# Mutating a minibinder against a BolA family regulator

The target was a BolA family transcriptional regulator from Gammaproteobacteria.

Target sequence: MSRIEKIRTALMQNFKPQKLEIFDESHLHTGHHGAKSGKGHYRVLISSELFRGVPQIKRHKMVFKALGDLLDTDIHAISIDASTPD

Starting minibinder: QEEELTFKEYFNYVFNILYKKKNGNATEEDMKNFVEEFVEIIDSMEHLKEIFKYIREELEDDPIYEDYKEILLEIFKLAIEIFEKKEKKQQ

The predicted pose of the binder on its target:
């Protein structure tokens, strides 16, 4: 399973998001993302009702918890845009 | 009581505002609001310095993040200033 698919699976299971977009930005910065298995830089746009009324720092903590070990094994850096629907 | 973060979680939480600022998607007010929220979960100046040391070291692994180091320094200076003001009010 690819790193993007691992991240997608974790976020789908935990947030049932109305919107989820995941971008692998590693190749834009290093140029050697291809088949090589290094930690990557990811950008996540996630929209879920579970974020309604939740401060930004806690939204980030919720996402980090959902990612679990991926944050250490597969991700060098992740940028998160966590919003409510509408 | 604020949720505690691991050092890796601190890195990625701070990385979010670094990324937005670098890409023109965060204003000076956004940075102030971020730092004010961030400082609320910091217990000591030593803790703050340890977090920023960890973040700086993570950014050093990839030279493409060189420009992020300047933004990190701006955030760190503002965080120190705000944390010191918080400490004085507790006296």
């Amino acid at each position: 399973m690819s790193r993007i698919e691992k991240i997608r699976t974790a976020l789908m299971q935990n947030f049932k998001p109305q919107k989820l977009e995941i971008f692998d930005e590693s190749h834009l910065h290093t140029g050697h993302h291809g088949a090589k298995s290094g930690k990557g830089h990811y950008r996540v746009l996630i929209s879920s009702e579970l974020f309604r009324g939740v401060p930004q720092i806690k939204r980030h903590k919720m996402v980090f918890k959902a990612l679990g070990d991926l944050l250490d094994t597969d991700i060098h850096a992740i940028s998160i845009d966590a919003s409510t629907p509408d | 009581q604020e949720e505690e973060l691991t050092f890796k979680e601190y890195f990625n939480y701070v990385f979010n505002i670094l990324y937005k600022k670098k890409n023109g998607n965060a204003t000076e007010e956004d940075m102030k609001n971020f730092v004010e929220e961030f400082v609320e979960i910091i217990d000591s100046m030593e803790h703050l310095k340890e977090i920023f040391k960890y973040i700086r070291e993570e950014l050093e692994d990839d030279p493409i993040y060189e420009d992020y180091k300047e933004i990190l320094l701006e955030i760190f200076k503002l965080a120190i200033e705000i944390f010191e003001k918080k400490e004085k009010k507790q006296q």

All structures and binding effects here were computed, and confirming them would take experiments.

## The first helix and its neighbours

The first variant, Glu9Asp+Tyr13Trp, was predicted to be harmless, with no clear gain. In the binder's first helix, Glu9 had rested against the target's Phe64, whereas the shorter Asp formed a salt bridge with target Lys61. Trp13 kept the tyrosine's contacts with target Ile57 and His60 but exchanged Phe64 for Gln56. The binder shifted, making some contacts and losing others, and the starting design remained the incumbent, the best so far.

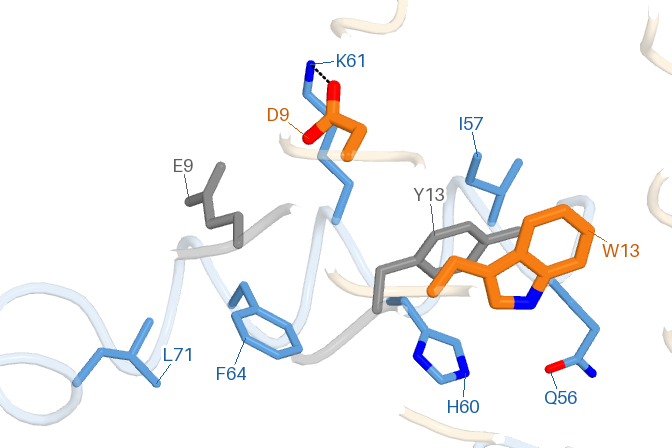
Glu9Asp+Tyr13Trp near target Ile57, His60, Lys61 and Phe64, with old side chains gray, new ones orange and target residues blue. Dashes in these pictures mark polar contacts in a single prediction; the text follows the consensus of the predictions, so the two can differ.

Glu9Arg alone was predicted to be very harmful. The model no longer placed the binder reliably. Replacing the acid beside the target's Phe64 with a long, positive side chain may have caused repulsion from Lys61 on the same target helix.

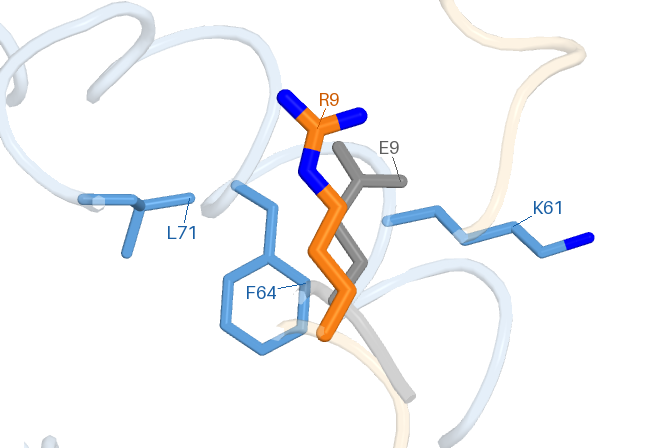
Glu9Arg with target Lys61, Phe64 and Leu71.

Leu5Ile+Tyr65Trp was predicted to be harmful. Leu5, in the binder's opening loop, had leaned on target Lys61, and Tyr65, in its fourth helix, on target His76. Earlier branching or a larger ring could have spoiled either fit, but the variant's placement was too uncertain to tell.

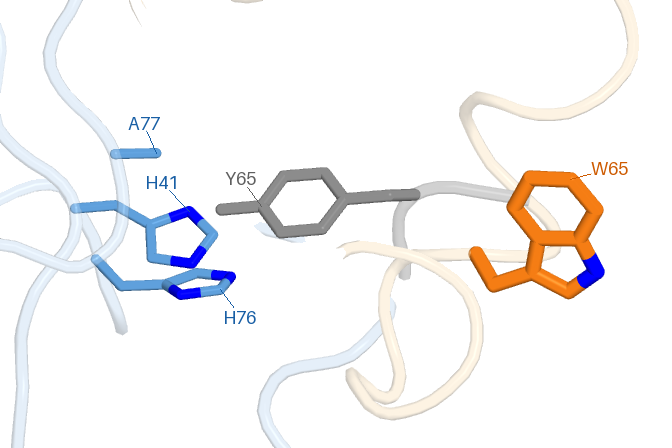
Tyr65Trp with target His41, His76 and Ala77.

For Glu4Trp+Glu9Asp, the prediction was very harmful. Binder Glu4 had only grazed target Lys61, Glu9 had met Phe64, and no dependable complex emerged after the change. Asp9 had been tolerated alongside Trp13, which cast some suspicion on the bulky Trp4 without isolating it.

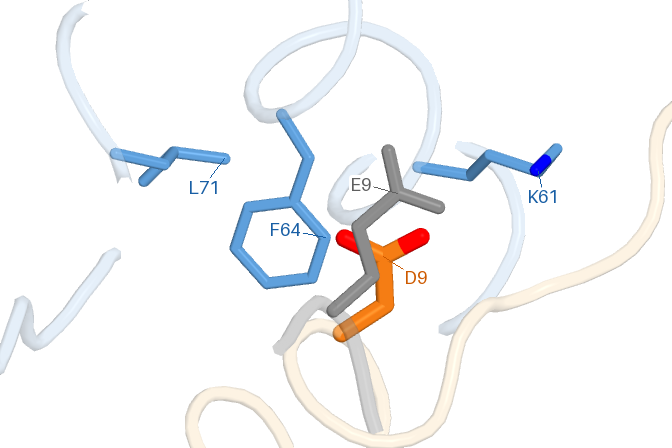
Glu9Asp with target Lys61, Phe64 and Leu71.

Glu4Leu+Phe11Pro was also predicted to be very harmful, and left the binding arrangement unresolved. It removed both the binder's acid near target Lys61 and the ring lying against target Ala77. Proline lacks the backbone hydrogen that a helix needs, so it may have distorted the first helix, though Leu4 could have contributed.

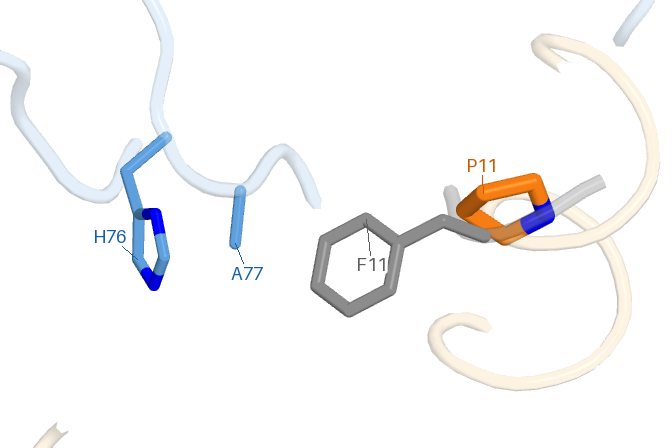
Phe11Pro, overlaid on the earlier design's pose, with target His76 and Ala77.

## Around the target's sheet and loops

Phe15Tyr+Asp62Asn was predicted to be helpful and became the incumbent. Binder Phe15 had touched the target's His41 and Ala77; the tyrosine lay along the strand formed by Ala77, Ile78 and Ser79, while binder Tyr19 lost contact with His41. Binder loop residue 62 went from brushing target Thr30 to brushing His76. Broader coverage of the strand was a plausible explanation, although the loss of a negative charge could also have mattered.

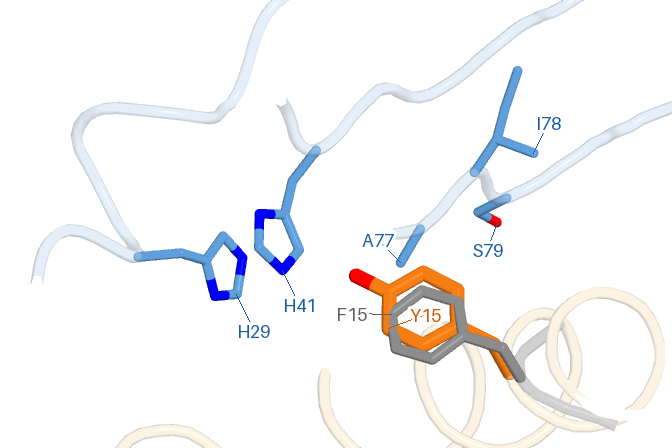
Phe15Tyr with target His41, Ala77, Ile78 and Ser79.

Tyr13Lys+Glu58Leu came out as very harmful in the prediction. Binder Tyr13 had covered Ile57, His60 and Phe64 on the target's helix, while Glu58, in the binder's third helix, scarcely reached target His76. The variant had no trustworthy placement. A flexible, charged lysine seemed a poor substitute for a ring on that largely nonpolar patch, but it was not tested alone.

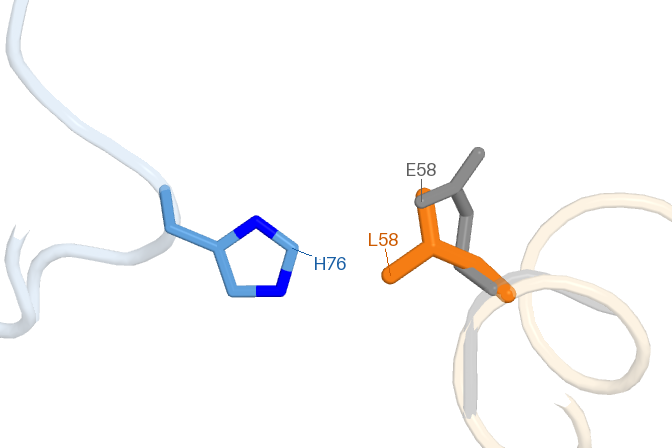
Glu58Leu, overlaid on the earlier design's pose, with target His76.

Ile64His was predicted to be harmful. Ile64, in the binder's fourth helix, had sat against His29 in a target loop, whereas histidine only skimmed Leu28 and His29. Binder Pro63 picked up contact with His29, and Lys8 hydrogen-bonded to the backbone of target Ile75, but these apparently did not make up for losing the nonpolar side chain.

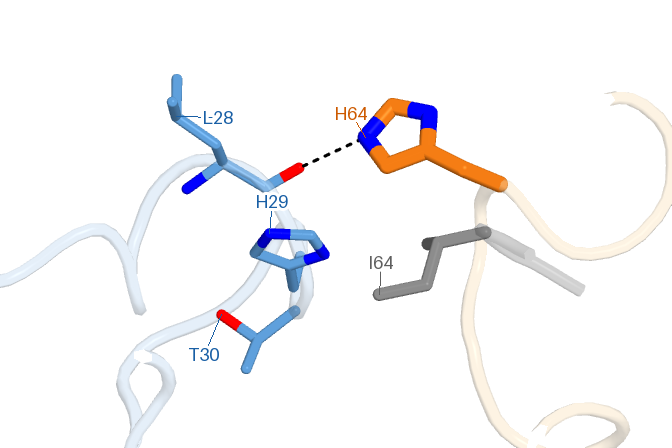
Ile64His with target Leu28, His29 and Thr30.

The prediction for Tyr15Asp+Tyr19Asp was very harmful. Both binder rings had covered the target's sheet, with Tyr19 lying against Arg43 and Ser79 and hydrogen-bonding to Glu25 in a loop. No reliable complex was found with the aspartates, which probably offered too little surface and brought negative charge near target Glu25.

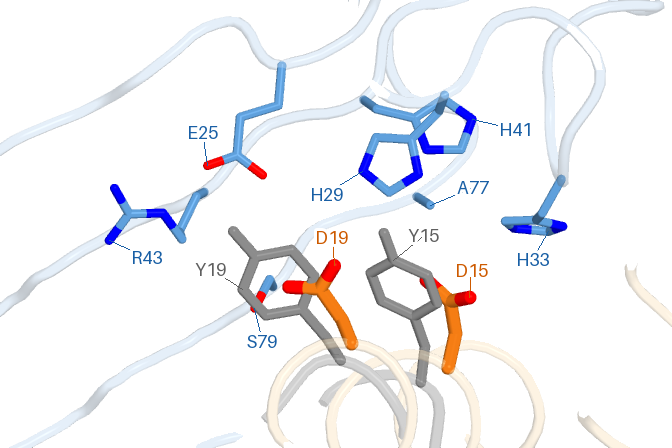
Tyr15Asp+Tyr19Asp with target Glu25, His41, Arg43, Ala77 and Ser79.

## The ends of the first helix

Glu4Ser+Lys20Ala was predicted to be harmful. The incumbent's Glu4 had made a backbone hydrogen bond to target Lys61, which serine hardly touched. At the helix's other end, alanine could not keep Lys20's salt bridge to target Asp81. Either loss might have been responsible, despite a new contact between binder Glu2 and target Lys58.

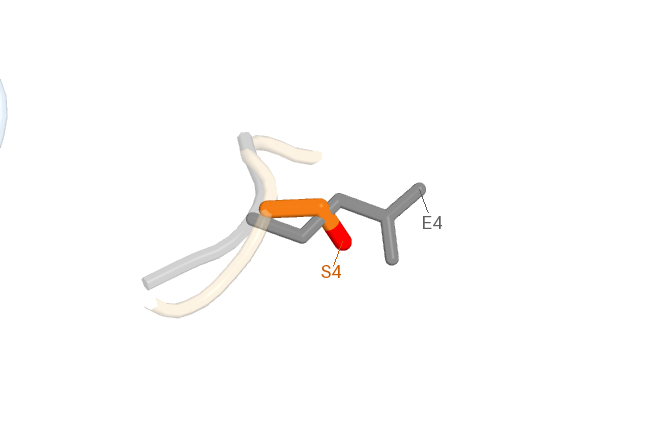
Glu4Ser, with no target residue close enough to draw.

On its own, Leu5Asp was predicted to be very harmful, and the binder's position became uncertain. An acid near target Lys61 might sound attractive, but lysine also has a long hydrocarbon stem. Leucine may have fitted that stem in a way that a short, charged side chain could not.

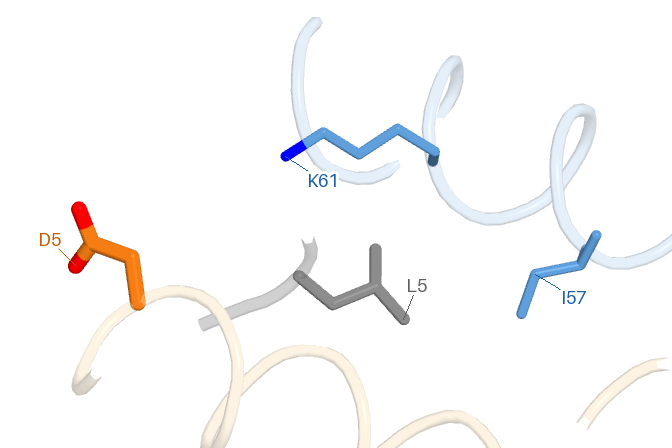
Leu5Asp, overlaid on the earlier design's pose, with target Ile57 and Lys61.

Glu2Ala was predicted to be harmless, and the incumbent stayed. Neither side chain at this position in the binder's opening loop kept up contact with the target, consistent with the lack of effect.

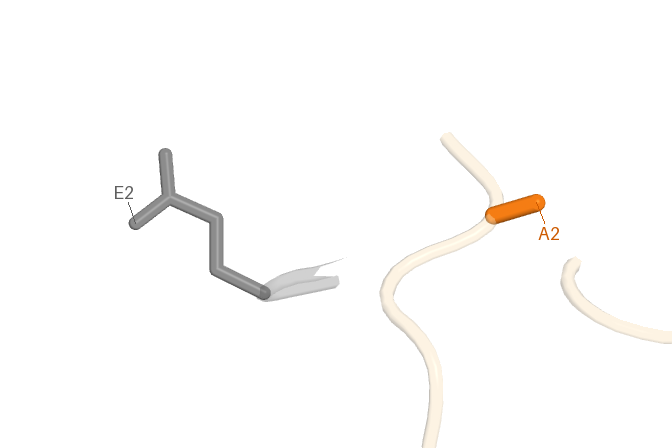
Glu2Ala, with the old binder overlaid on the new pose and no target residue close enough to draw.

Asn23Lys was predicted to be helpful and was carried forward. Neither residue, late in the binder's first helix, touched the target consistently, so the contacts did not explain the gain. Lysine generally favors helices more than asparagine does, which made an indirect effect possible.

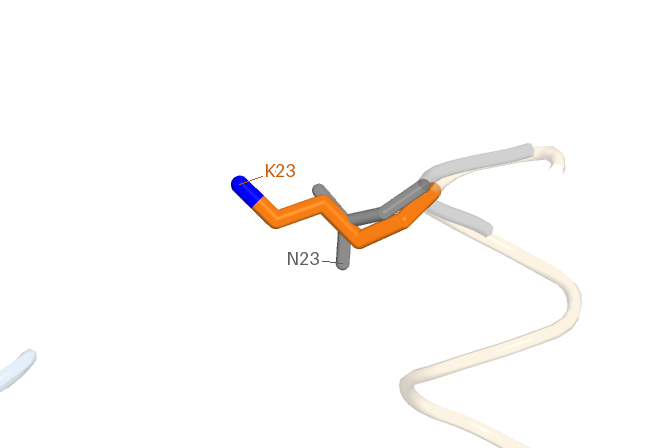
Asn23Lys, with no target residue close enough to draw.

## Across the target's helix and strand

Glu9Arg+Tyr15Phe was predicted to be very harmful. In the new incumbent, Glu9 both touched target Phe64 and formed a salt bridge with Lys61, while Tyr15 covered target His41 and the Ala77 to Ser79 strand. The variant could not be placed with confidence. This echoed Glu9Arg alone and so said little about the tyrosine's hydroxyl.

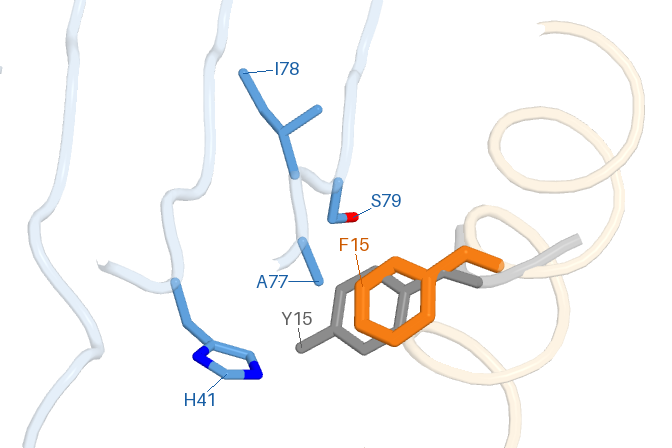
Tyr15Phe, overlaid on the earlier design's pose, with target His41, Ala77, Ile78 and Ser79.

Lys20Tyr+Glu37Met, too, was predicted to be very harmful. Binder Tyr20 merely grazed target Arg43 and Asp81, giving up the salt bridge. Glu37, in the binder's second helix, had nestled against target Pro55, Gln56 and Ile57, hydrogen-bonding to the backbone of the latter two; methionine hardly reached them. An acid suits the exposed backbone amides at the start of a helix, so the variant probably lost useful polar anchors at both sites.

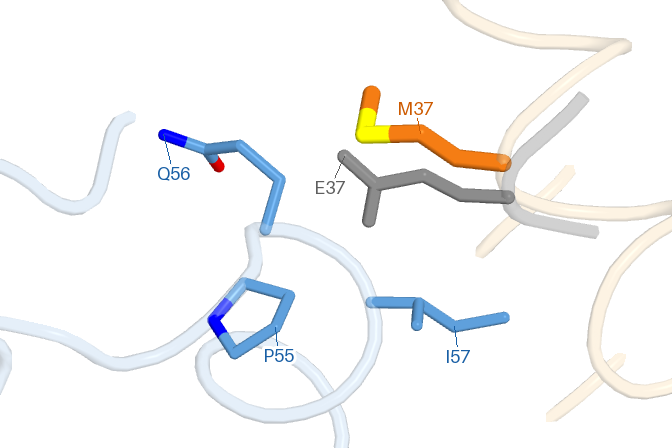
Glu37Met with target Pro55, Gln56 and Ile57.

Glu9Phe+Asn62His was predicted to be very harmful. Binder Phe9 spread over target Ile57, His60, Lys61 and Phe64, and His62 turned a glancing contact with target His76 into a hydrogen bond. However, the salt bridge to Lys61 disappeared, binder Tyr13 left target Phe64, and binder Tyr65 no longer lay against His76. The new contacts may have displaced better ones, though neither mutation could be singled out.

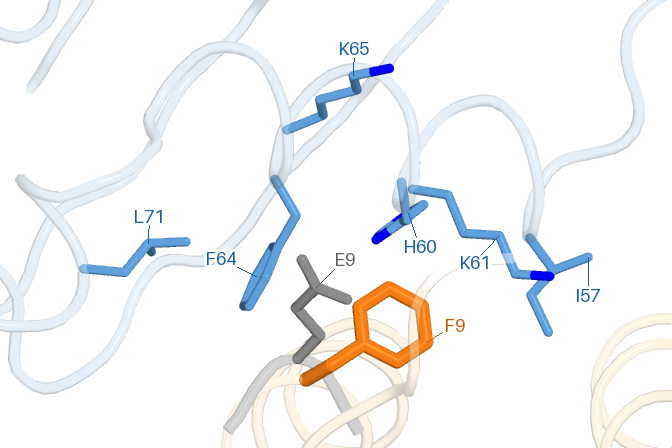
Glu9Phe with target Ile57, His60, Lys61 and Phe64.

Asn16Thr+Phe34Leu was predicted to be helpful and replaced the incumbent. Binder Thr16 kept asparagine's hydrogen bond to the backbone of target Ile80 but dropped those to His60 and Ser79. In the second helix, Leu34 settled against target Gln56, whereas phenylalanine had made no lasting contact. A better fit at either position may have outweighed the lost hydrogen bonds.

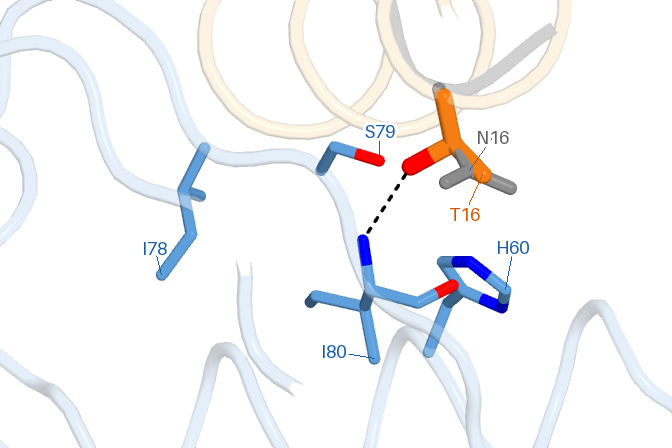
Asn16Thr with target His60, Ile78, Ser79 and Ile80.

## The whole interface

The best design carried Phe15Tyr+Asn16Thr+Asn23Lys+Phe34Leu+Asp62Asn. It was predicted to bind far better than the starting design, with a confidently modelled interface.

Final sequence: QEEELTFKEYFNYVYTILYKKKKGNATEEDMKNLVEEFVEIIDSMEHLKEIFKYIREELEDNPIYEDYKEILLEIFKLAIEIFEKKEKKQQ

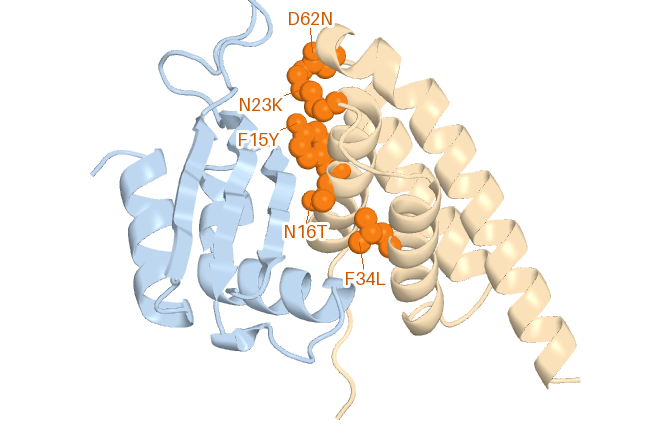
The final complex, with the target pale blue, the binder pale orange and side chains that differ from the start as orange spheres.

Against the target's helix, the predictions favored an acid at binder position 9 for Lys61, leucine at 5 for that lysine's stem, and an aromatic ring at 13 for the patch around Ile57 and His60. Binder Glu37 held the backbone at the start of that helix, flanked by Leu34 on target Gln56 and Ile41 on target Ile57.

Along the target's sheet, they favored rings at binder positions 11, 15 and 19, a small hydrogen-bonding residue at 16 for the Ile80 backbone, and Lys20 opposite Asp81. Binder Lys8 and Asn12 also bonded to the target's backbone but were never varied. At the target's loops, binder Ile64 suited His29 better than histidine did, and Tyr65 met His76. Away from the contacts, lysine was preferred to asparagine at binder position 23.

The clearest things to avoid, each tested alone, were Arg9, Asp5 and His64 in the binder. With less certainty, the paired mutations argued against proline in the first helix, charged replacements for its rings, and exchanging salt bridges or backbone hydrogen bonds for nonpolar bulk.